User: The target is a putative sensory transduction regulator from Propionibacteriales.

Target sequence: MDVRTSTQRRWLRSHLSTLLATITGEPVTADGDGDFPVRGLTSQAWVRPRTGDPWGVQVFATAARDVPARVAVLREINEQNAAHLGTRVYWVEGLVVVDCFVFADAVTEETLTAVVGRVLHLADSIGPVLTALHGGTTFHSASSASAA

Starting minibinder: SFENKSPEEKEEELLVAMTQAVAVGLEALRLAIKYKKKPSEETKELIEKALKELEKLYNEVKAKATPKDEKQVKALEALLKEAKEEAEKAFSQ

Backbone model:
């Protein structure tokens, strides 16, 4: 990793830490992977600084997990992608993921707030539907959270 | 057990259940509209699954709710009723 990439990563991480504290109203600390976690209602998101090409920020959320690979699931995902600009939804290894990318020079308080909000809102709306109809669980689930 | 949960944990579980219920209820309505435009056995089965899950989630919300949540519980009850009615109308067309 060269000096430019290391400098880009440090700047982006510091910038994200400042912005996310403002957006959420509390400090947000990067985890062991360098991702900044942001909790949804039923989903969980992370804000990931990406360096290199492209340089920017990926906001991604797990809407659901353990979702079976069915044509009906992929159809629903396709319908979501057709209905919503600026995000993508995909199934991978049982996970349903919503994400969006913002180029580094476009990352501001306003753009990050909008993207984090959009990603979480979509993930929170589709995860419960997919799991109710096809199986699996949302990232945060009422029934599994009560096990003692 | 659920009796040992903190007030914060109970509130979080209610919010999760409420979020799940609203999303499923809105999906049932969307599917009813889809069925009216293009009837299919697949869509009918999805509507029936959504309504079954919505009723389950509604009961979970009621069980977790306190008096301060009365407006939200009534709104969810109305959504359940509307979803059932729209599905019945769609199946009758």
């Amino acid at each position: 990793m060269d000096v430019r990439t290391s400098t880009q990563r440090r700047w982006l991480r510091s910038h994200l830490s400042t912005l996310l504290a403002t957006i959420t109203g509390e400090p947000v600390t990067a985890d062991g992977d360098g991702d900044f976690p942001v909790r949804g209602l039923t989903s969980q998101a992370w804000v990931r600084p990406r360096t290199g090409d492209p340089w920017g920020v990926q906001v991604f959320a797990t809407a659901a997990r353990d979702v079976p690979a069915r044509v009906a699931v992929l159809r629903e995902i396709n319908e979501q992608n057709a209905a919503h600009l600026g995000t993508r939804v995909y199934w991978v290894e049982g996970l349903v993921v919503v994400d969006c990318f913002v180029f580094a020079d476009a990352v501001t308080e306003e753009t990050l707030t909008a993207v984090v909000g959009r990603v979480l809102h979509l993930a929170d709306s589709i995860g419960p539907v997919l799991t109710a109809l096809h199986g699996g669980t949302t990232f945060h689930s009422a029934s599994s959270a009560s096990a003692a | 057990s659920f009796e040992n949960k903190s007030p914060e944990e109970k509130e979080e579980e209610l919010l999760v259940a409420m979020t799940q219920a609203v999303a499923v209820g809105l999906e049932a309505l969307r599917l009813a509209i889809k069925y009216k435009k293009k009837p299919s056995e697949e869509t009918k089965e999805l509507i029936e699954k959504a309504l079954k899950e919505l009723e389950k989630l509604y009961n979970e919300v009621k069980a977790k709710a306190t008096p301060k949540d009365e407006k939200q519980v009534k709104a969810l009850e109305a959504l359940l009723k509307e979803a059932k009615e729209e599905a019945e109308k769609a199946f009758s067309q």

Model: All structures and binding outcomes here are computed predictions, with no experimental measurements behind them.

User: Would Gln20Lys and Glu27His leave the binder binding any differently?

Model: Yes, more strongly, the prediction says. On the binder's first helix, Lys20 keeps glutamine's contact with target Pro128 and also reaches Thr42 and Thr138. His27 still rests on target Val129 but removes a negative charge near Glu76, and binder Lys49 gains contact with target Leu133. Wider packing and reduced repulsion may both help. This mutant becomes the running best.

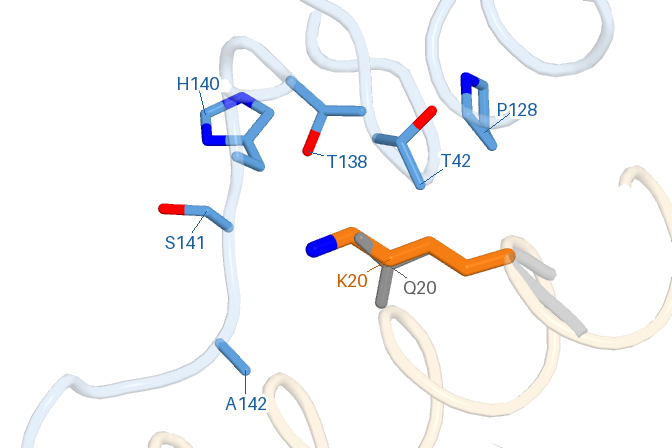
Gln20Lys near target Thr42, Pro128 and Thr138, with the old side chain gray, the new orange and target residues blue. These views use one predicted model apiece and draw its polar contacts as dashes; the description keeps to bonds found in a majority of the models.

User: With Ala23Leu and Lys49Trp, would you call the binder stronger or weaker?

Model: Much weaker, as modelled, with no reliable bound arrangement. Ala23 sits against target Ser125 and Pro128, where leucine may not fit. Tryptophan also cannot readily copy Lys49's hydrogen bond to the backbone of target Leu133.

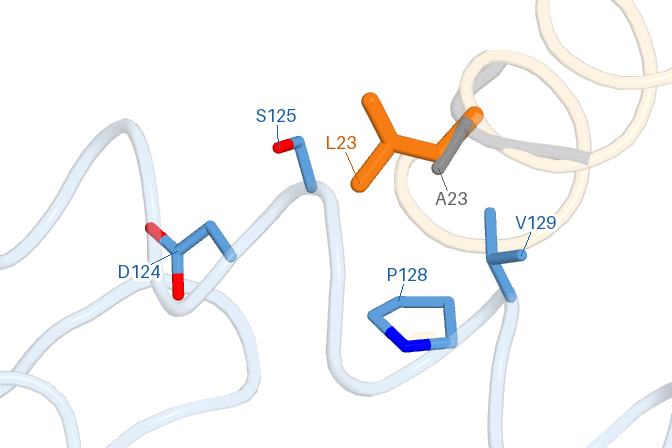
Ala23Leu, overlaid on the earlier pose, near target Ser125 and Pro128.

User: Is the mutant with Leu15Phe, Val16Gln, Lys20Ala and Glu53Asn predicted to be an improvement?

Model: No, a large step backward, without convincing docking. Alanine is too short to span target Thr42, Pro128 and Thr138. The other changes may disturb packing on target Leu41, Ser141 and Ala132, so blame cannot be assigned.

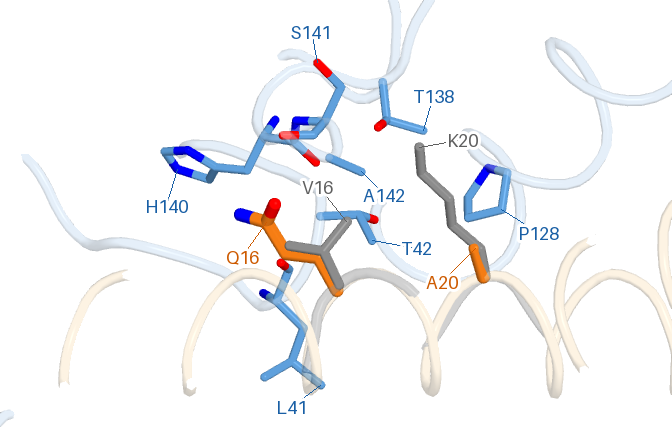
Lys20Ala and Val16Gln, overlaid on the earlier pose, near target Pro128, Thr138 and Ser141.

User: Tell me whether Ala23Glu and Glu53Asp affect binding.

Model: They seem to: predicted binding weakens sharply, and placement becomes uncertain. Glutamate brings bulk and charge against target Ser125 and Pro128, while the shorter Asp53, on the second helix, may fall short of target Ala132.

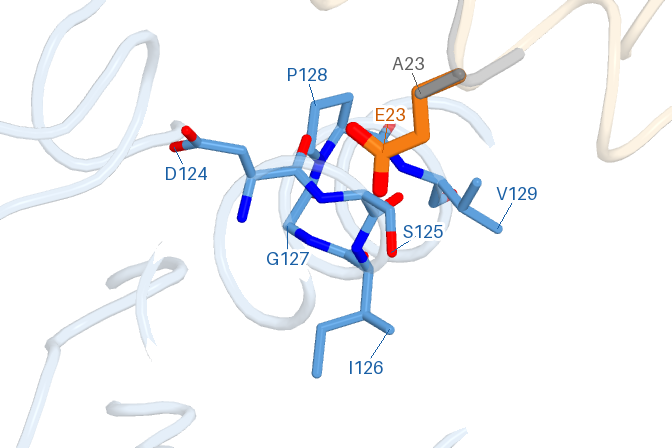
Ala23Glu, overlaid on the earlier pose, near target Asp124, Ser125 and Pro128.

User: Would Lys5Leu, Lys20Gln, Val24Gln and Val61Ile make it bind differently?

Model: Yes, far more weakly in the prediction, which finds no dependable pose. Lys5's side-chain hydrogen bond to target Ser143 presumably goes, along with Lys20's reach. Position 24 turns polar beside the target's nonpolar Pro128 and Ala132. Val61 has no lasting target contact.

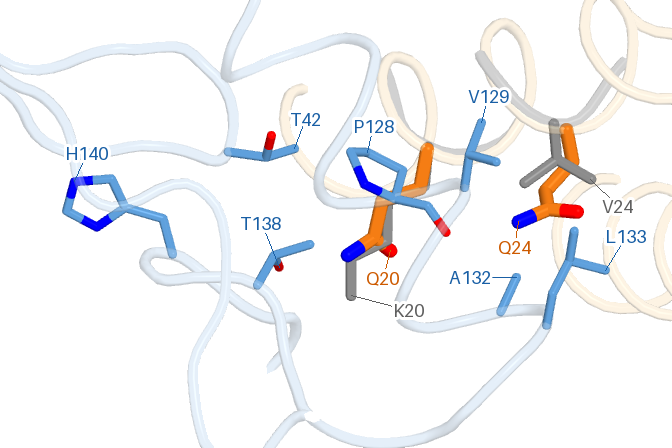
Lys20Gln and Val24Gln, overlaid on the earlier pose, near target Pro128, Ala132 and Thr138.

User: Would Glu12Leu, Glu13Asp, Val24Ile and Glu42Ala give a stronger or weaker binder?

Model: Far weaker, with no trustworthy complex predicted. Alanine cannot keep Glu42's salt bridge to target Arg75, and shortening Glu13 may break its hydrogen bond to target Ser143. Glu12 and Val24 make little contact in the running best, though their changes could matter too.

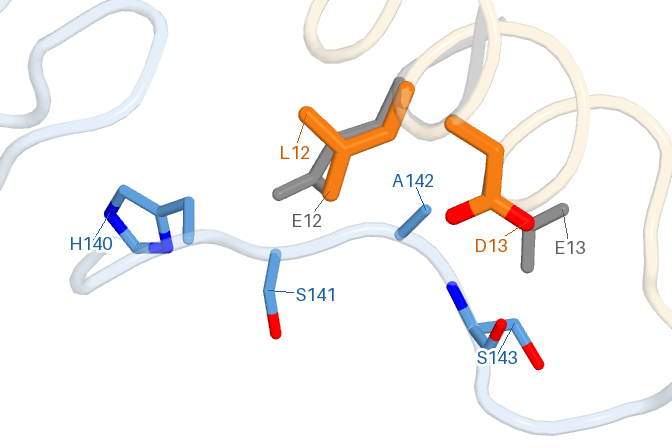
Glu12Leu and Glu13Asp, overlaid on the earlier pose, near target Ala142 and Ser143.

User: Are Lys5Ser, Val16Thr and Glu53Met predicted to improve on the running best?

Model: No, they are a major setback, leaving the binding mode unresolved. Threonine adds polarity where Val16 meets target Ser141. Lys5's hydrogen bond to target Ser143 and Glu53's contact with target Ala132 may also suffer.

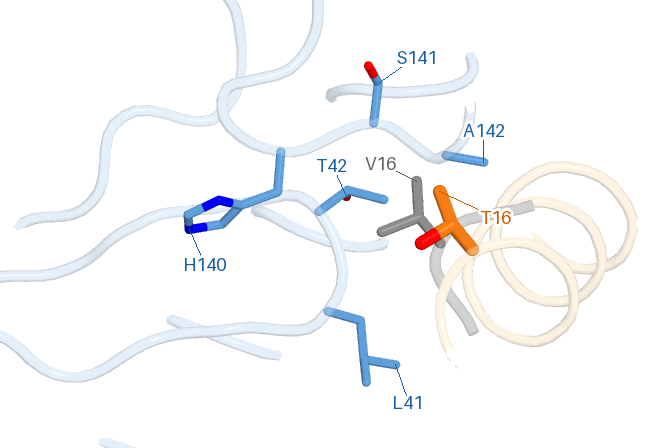
Val16Thr near target His140, Ser141 and Ala142.

User: Tell me whether Val16Ile, Leu54Phe and Phe91Leu affect binding.

Model: They seem to: computed binding improves. One carbon larger, Ile16 touches target His140 as well as Ser141, and binder Glu13 gains target Ala142. Target Leu133 loses its contact with binder Leu46 and its hydrogen bond from Lys49. Ile16 plausibly helps, but positions 54 and 91, outside the interface, could act through the fold. All three changes carry forward.

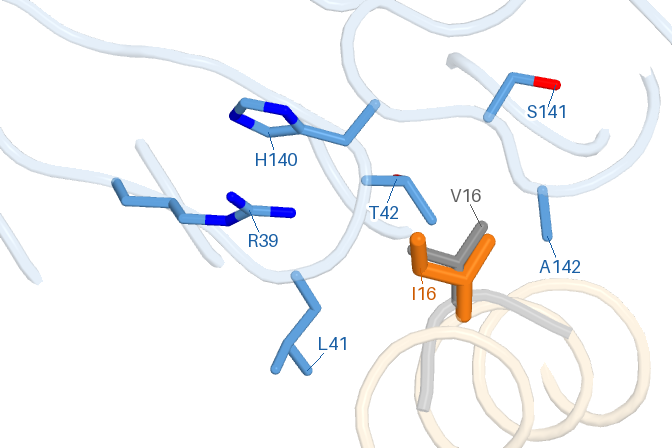
Val16Ile near target His140 and Ser141.

User: Would Ile33Glu and Glu42Asp leave it binding any differently?

Model: Yes, more strongly, as modelled. Position 33 has no persistent target contact either way, and Asp42 gives up the salt bridge to target Arg75, so the contacts don't explain the gain. Both changes join the running best.

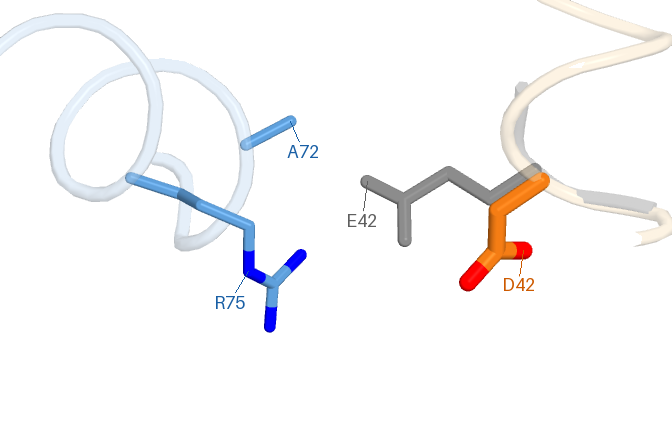
Glu42Asp near target Ala72 and Arg75.

User: With Ile16Tyr, Lys20Thr and His27Met, is the result stronger or weaker?

Model: Much weaker by prediction, with no clear docking. Tyrosine may crowd target His140 and Ser141, threonine lacks lysine's reach across target Pro128 and Thr138, and methionine replaces the ring lying on target Val129.

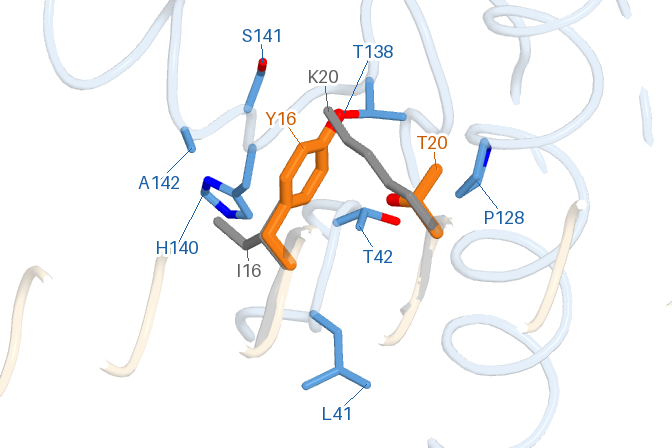
Ile16Tyr and Lys20Thr, overlaid on the earlier pose, near target Pro128, Thr138 and His140.

User: Is Ser1Gly with Asp42Glu a predicted improvement?

Model: No, roughly equal. Glu42 restores the salt bridge to target Arg75, while position 1 stays off the interface. That suggests the bridge adds little. The running best keeps Ser1 and Asp42.

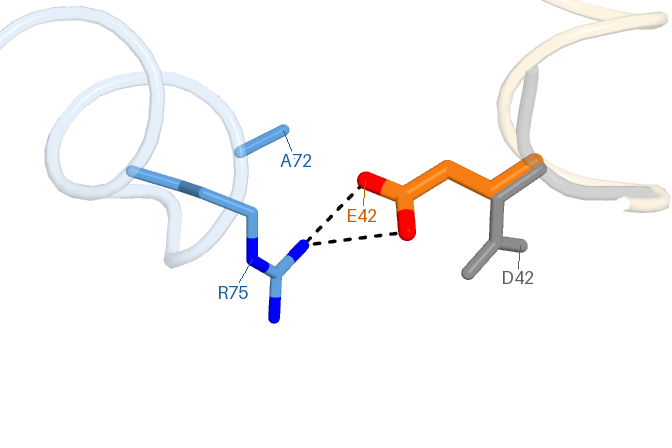
Asp42Glu near target Ala72 and Arg75.

User: Tell me whether Glu12Ile and Arg30Ser affect binding.

Model: Apparently so: modelled binding weakens greatly, and no credible pose emerges. In the running best, Glu12 forms a salt bridge with target Arg39, and Arg30 grazes target Glu76 and Gln80. Losing these complementary charges may explain the drop.

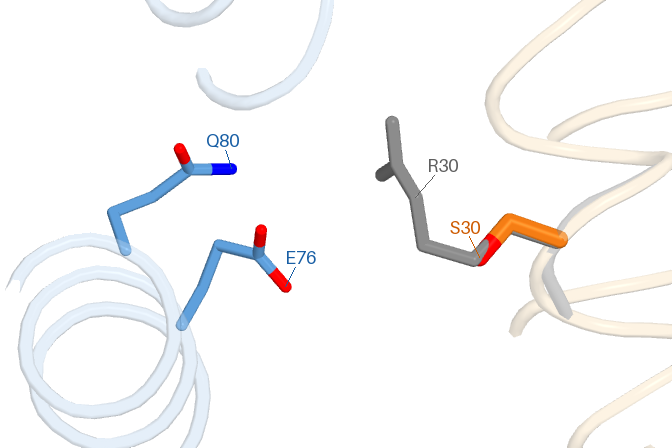
Arg30Ser, overlaid on the earlier pose, near target Glu76 and Gln80.

User: Would Glu13Arg, Leu15Phe, Lys20His and Arg30Leu make it bind differently?

Model: Yes, far more weakly, with the predicted placement in doubt. Rigid rings may fit poorly where Leu15 meets target Leu41 and Lys20 meets target Pro128 and Thr138. The mutant also reverses a charge beside target Ala142 and removes one near Glu76.

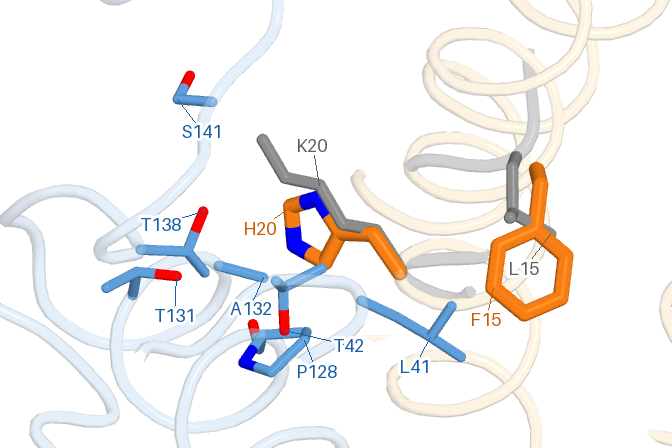
Lys20His and Leu15Phe, overlaid on the earlier pose, near target Leu41, Pro128 and Thr138.

User: Would you call the mutant with Leu15Trp, Ala23Asn and Glu53Lys stronger or weaker?

Model: Far weaker, as computed, with no reliable complex. Again a larger residue replaces Ala23 against target Ser125 and Pro128, suggesting limited room. However, tryptophan's bulk at target Leu41 or the reversed charge by Ala132 could also be responsible.

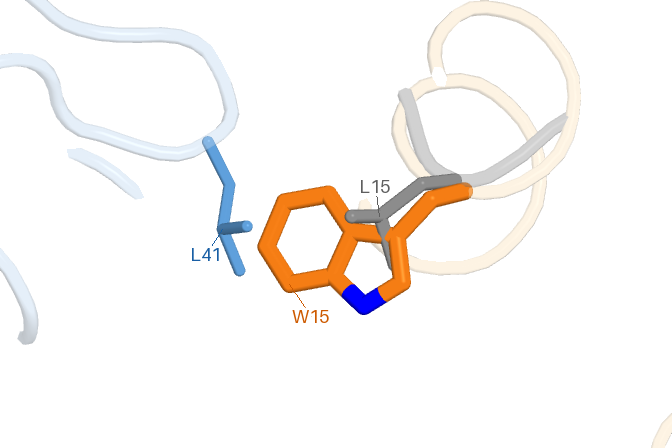
Leu15Trp, overlaid on the earlier pose, near target Leu41.

User: Are Glu13Ala, Leu15Phe, Val24Phe and Leu46Met expected to be an improvement?

Model: No, a big step backward, with docking uncertain. Val24 only brushes target Pro128, Val129 and Ala132, yet a ring may crowd them, as Phe15 may crowd target Leu41. The other changes could alter contact with target Ala142 and Leu133.

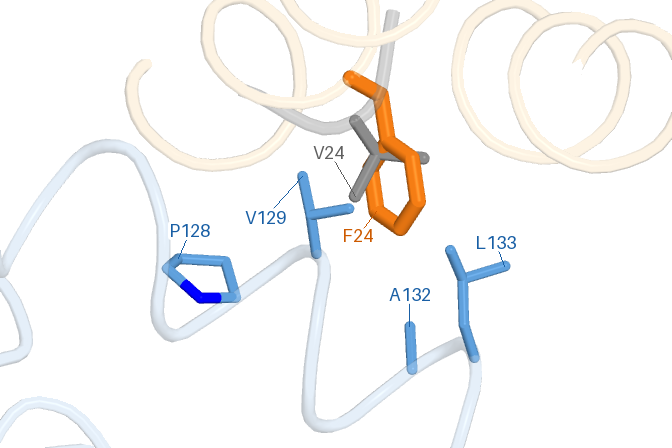
Val24Phe near target Pro128, Val129 and Ala132.

User: Tell me whether Glu13Gln, Leu15Gly, Val24Tyr and Leu46Ser affect binding.

Model: They seem to: predicted binding falls steeply, leaving no convincing pose. Glycine offers target Leu41 no side chain and can destabilize a helix. Tyr24 again adds a ring near target Pro128, while Gln13 and Ser46 change the chemistry beside target Ala142 and Leu133.

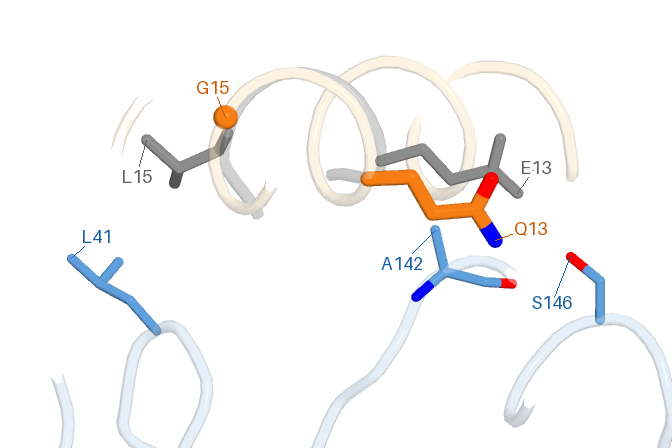
Glu13Gln and Leu15Gly, overlaid on the earlier pose, near target Leu41 and Ala142.

User: Would Thr19Ile and Arg30Tyr leave it binding any differently?

Model: Yes, much more weakly in the model. Thr19 lies against target Leu41 and Thr42, whereas isoleucine keeps only Leu41. Tyr30 skims target Glu79 instead of Glu76 and Gln80. Binder Leu15, Ile16 and Ala23 lose target Leu41, His140 and Ser125, respectively, suggesting that the first helix sits less snugly.

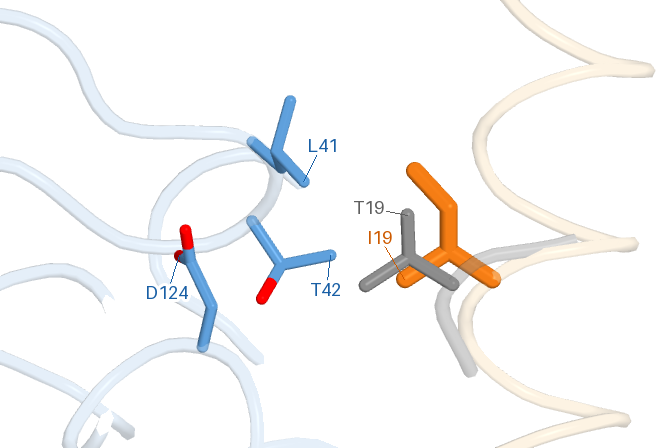
Thr19Ile near target Leu41, Thr42 and Asp124.

User: Would Glu13Val, Leu15Ile, Leu26Lys and Tyr58Phe give a stronger or weaker binder?

Model: Stronger, by prediction. Val13 and Ile15 touch target Ala142 and Leu41 more lightly than their predecessors, and positions 26 and 58 make no sustained target contact. The contacts leave this improvement unexplained. All four changes are kept.

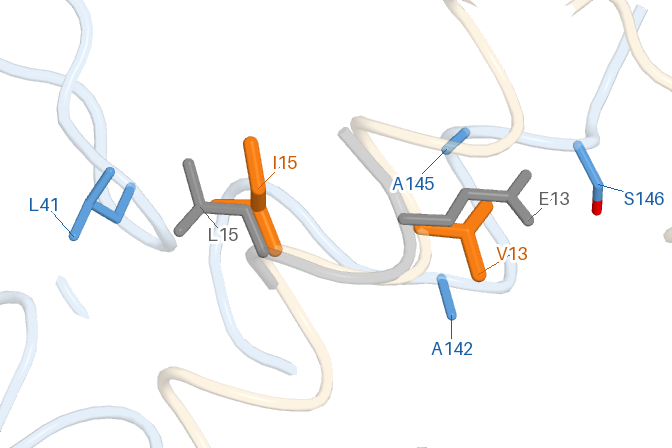
Glu13Val and Leu15Ile near target Leu41, Ala142 and Ala145.

User: Which design is best overall?

Model: That last mutant, which is predicted to bind far better than the start, with a confidently modelled interface. It carries Glu13Val, Leu15Ile, Val16Ile, Gln20Lys, Leu26Lys, Glu27His, Ile33Glu, Glu42Asp, Leu54Phe, Tyr58Phe and Phe91Leu.

Final sequence: SFENKSPEEKEEVLIIAMTKAVAVGKHALRLAEKYKKKPSEDTKELIEKALKEFEKLFNEVKAKATPKDEKQVKALEALLKEAKEEAEKALSQ

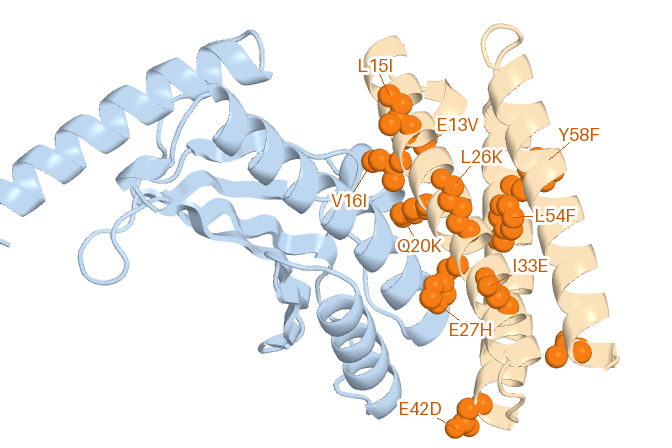
The final complex, with the target pale blue, the binder pale orange and side chains that differ from the start as orange spheres.

User: What does this target want from a binder?

Model: The predictions favor a closely fitted first helix: aliphatic Ile16 against target His140 and Ser141, compact Thr19 against Leu41 and Thr42, long Lys20 across Pro128 and Thr138, tiny Ala23 against Ser125 and Pro128, and nonacidic His27 on Val129. Around these, binder Glu12 and Lys34 pair with the target's oppositely charged Arg39 and Glu79, while the long side chains of binder Lys5, Lys49 and Glu53 rest on target Ser146, Leu133 and Ala132. A salt bridge to target Arg75 appears dispensable.

The predictions disfavor mutants that enlarge Ala23, shorten Lys20, put aromatic rings at binder positions 15, 16 or 24, or remove the charges at 12 and 30. Since every mutant combines changes, each of these preferences remains an inference.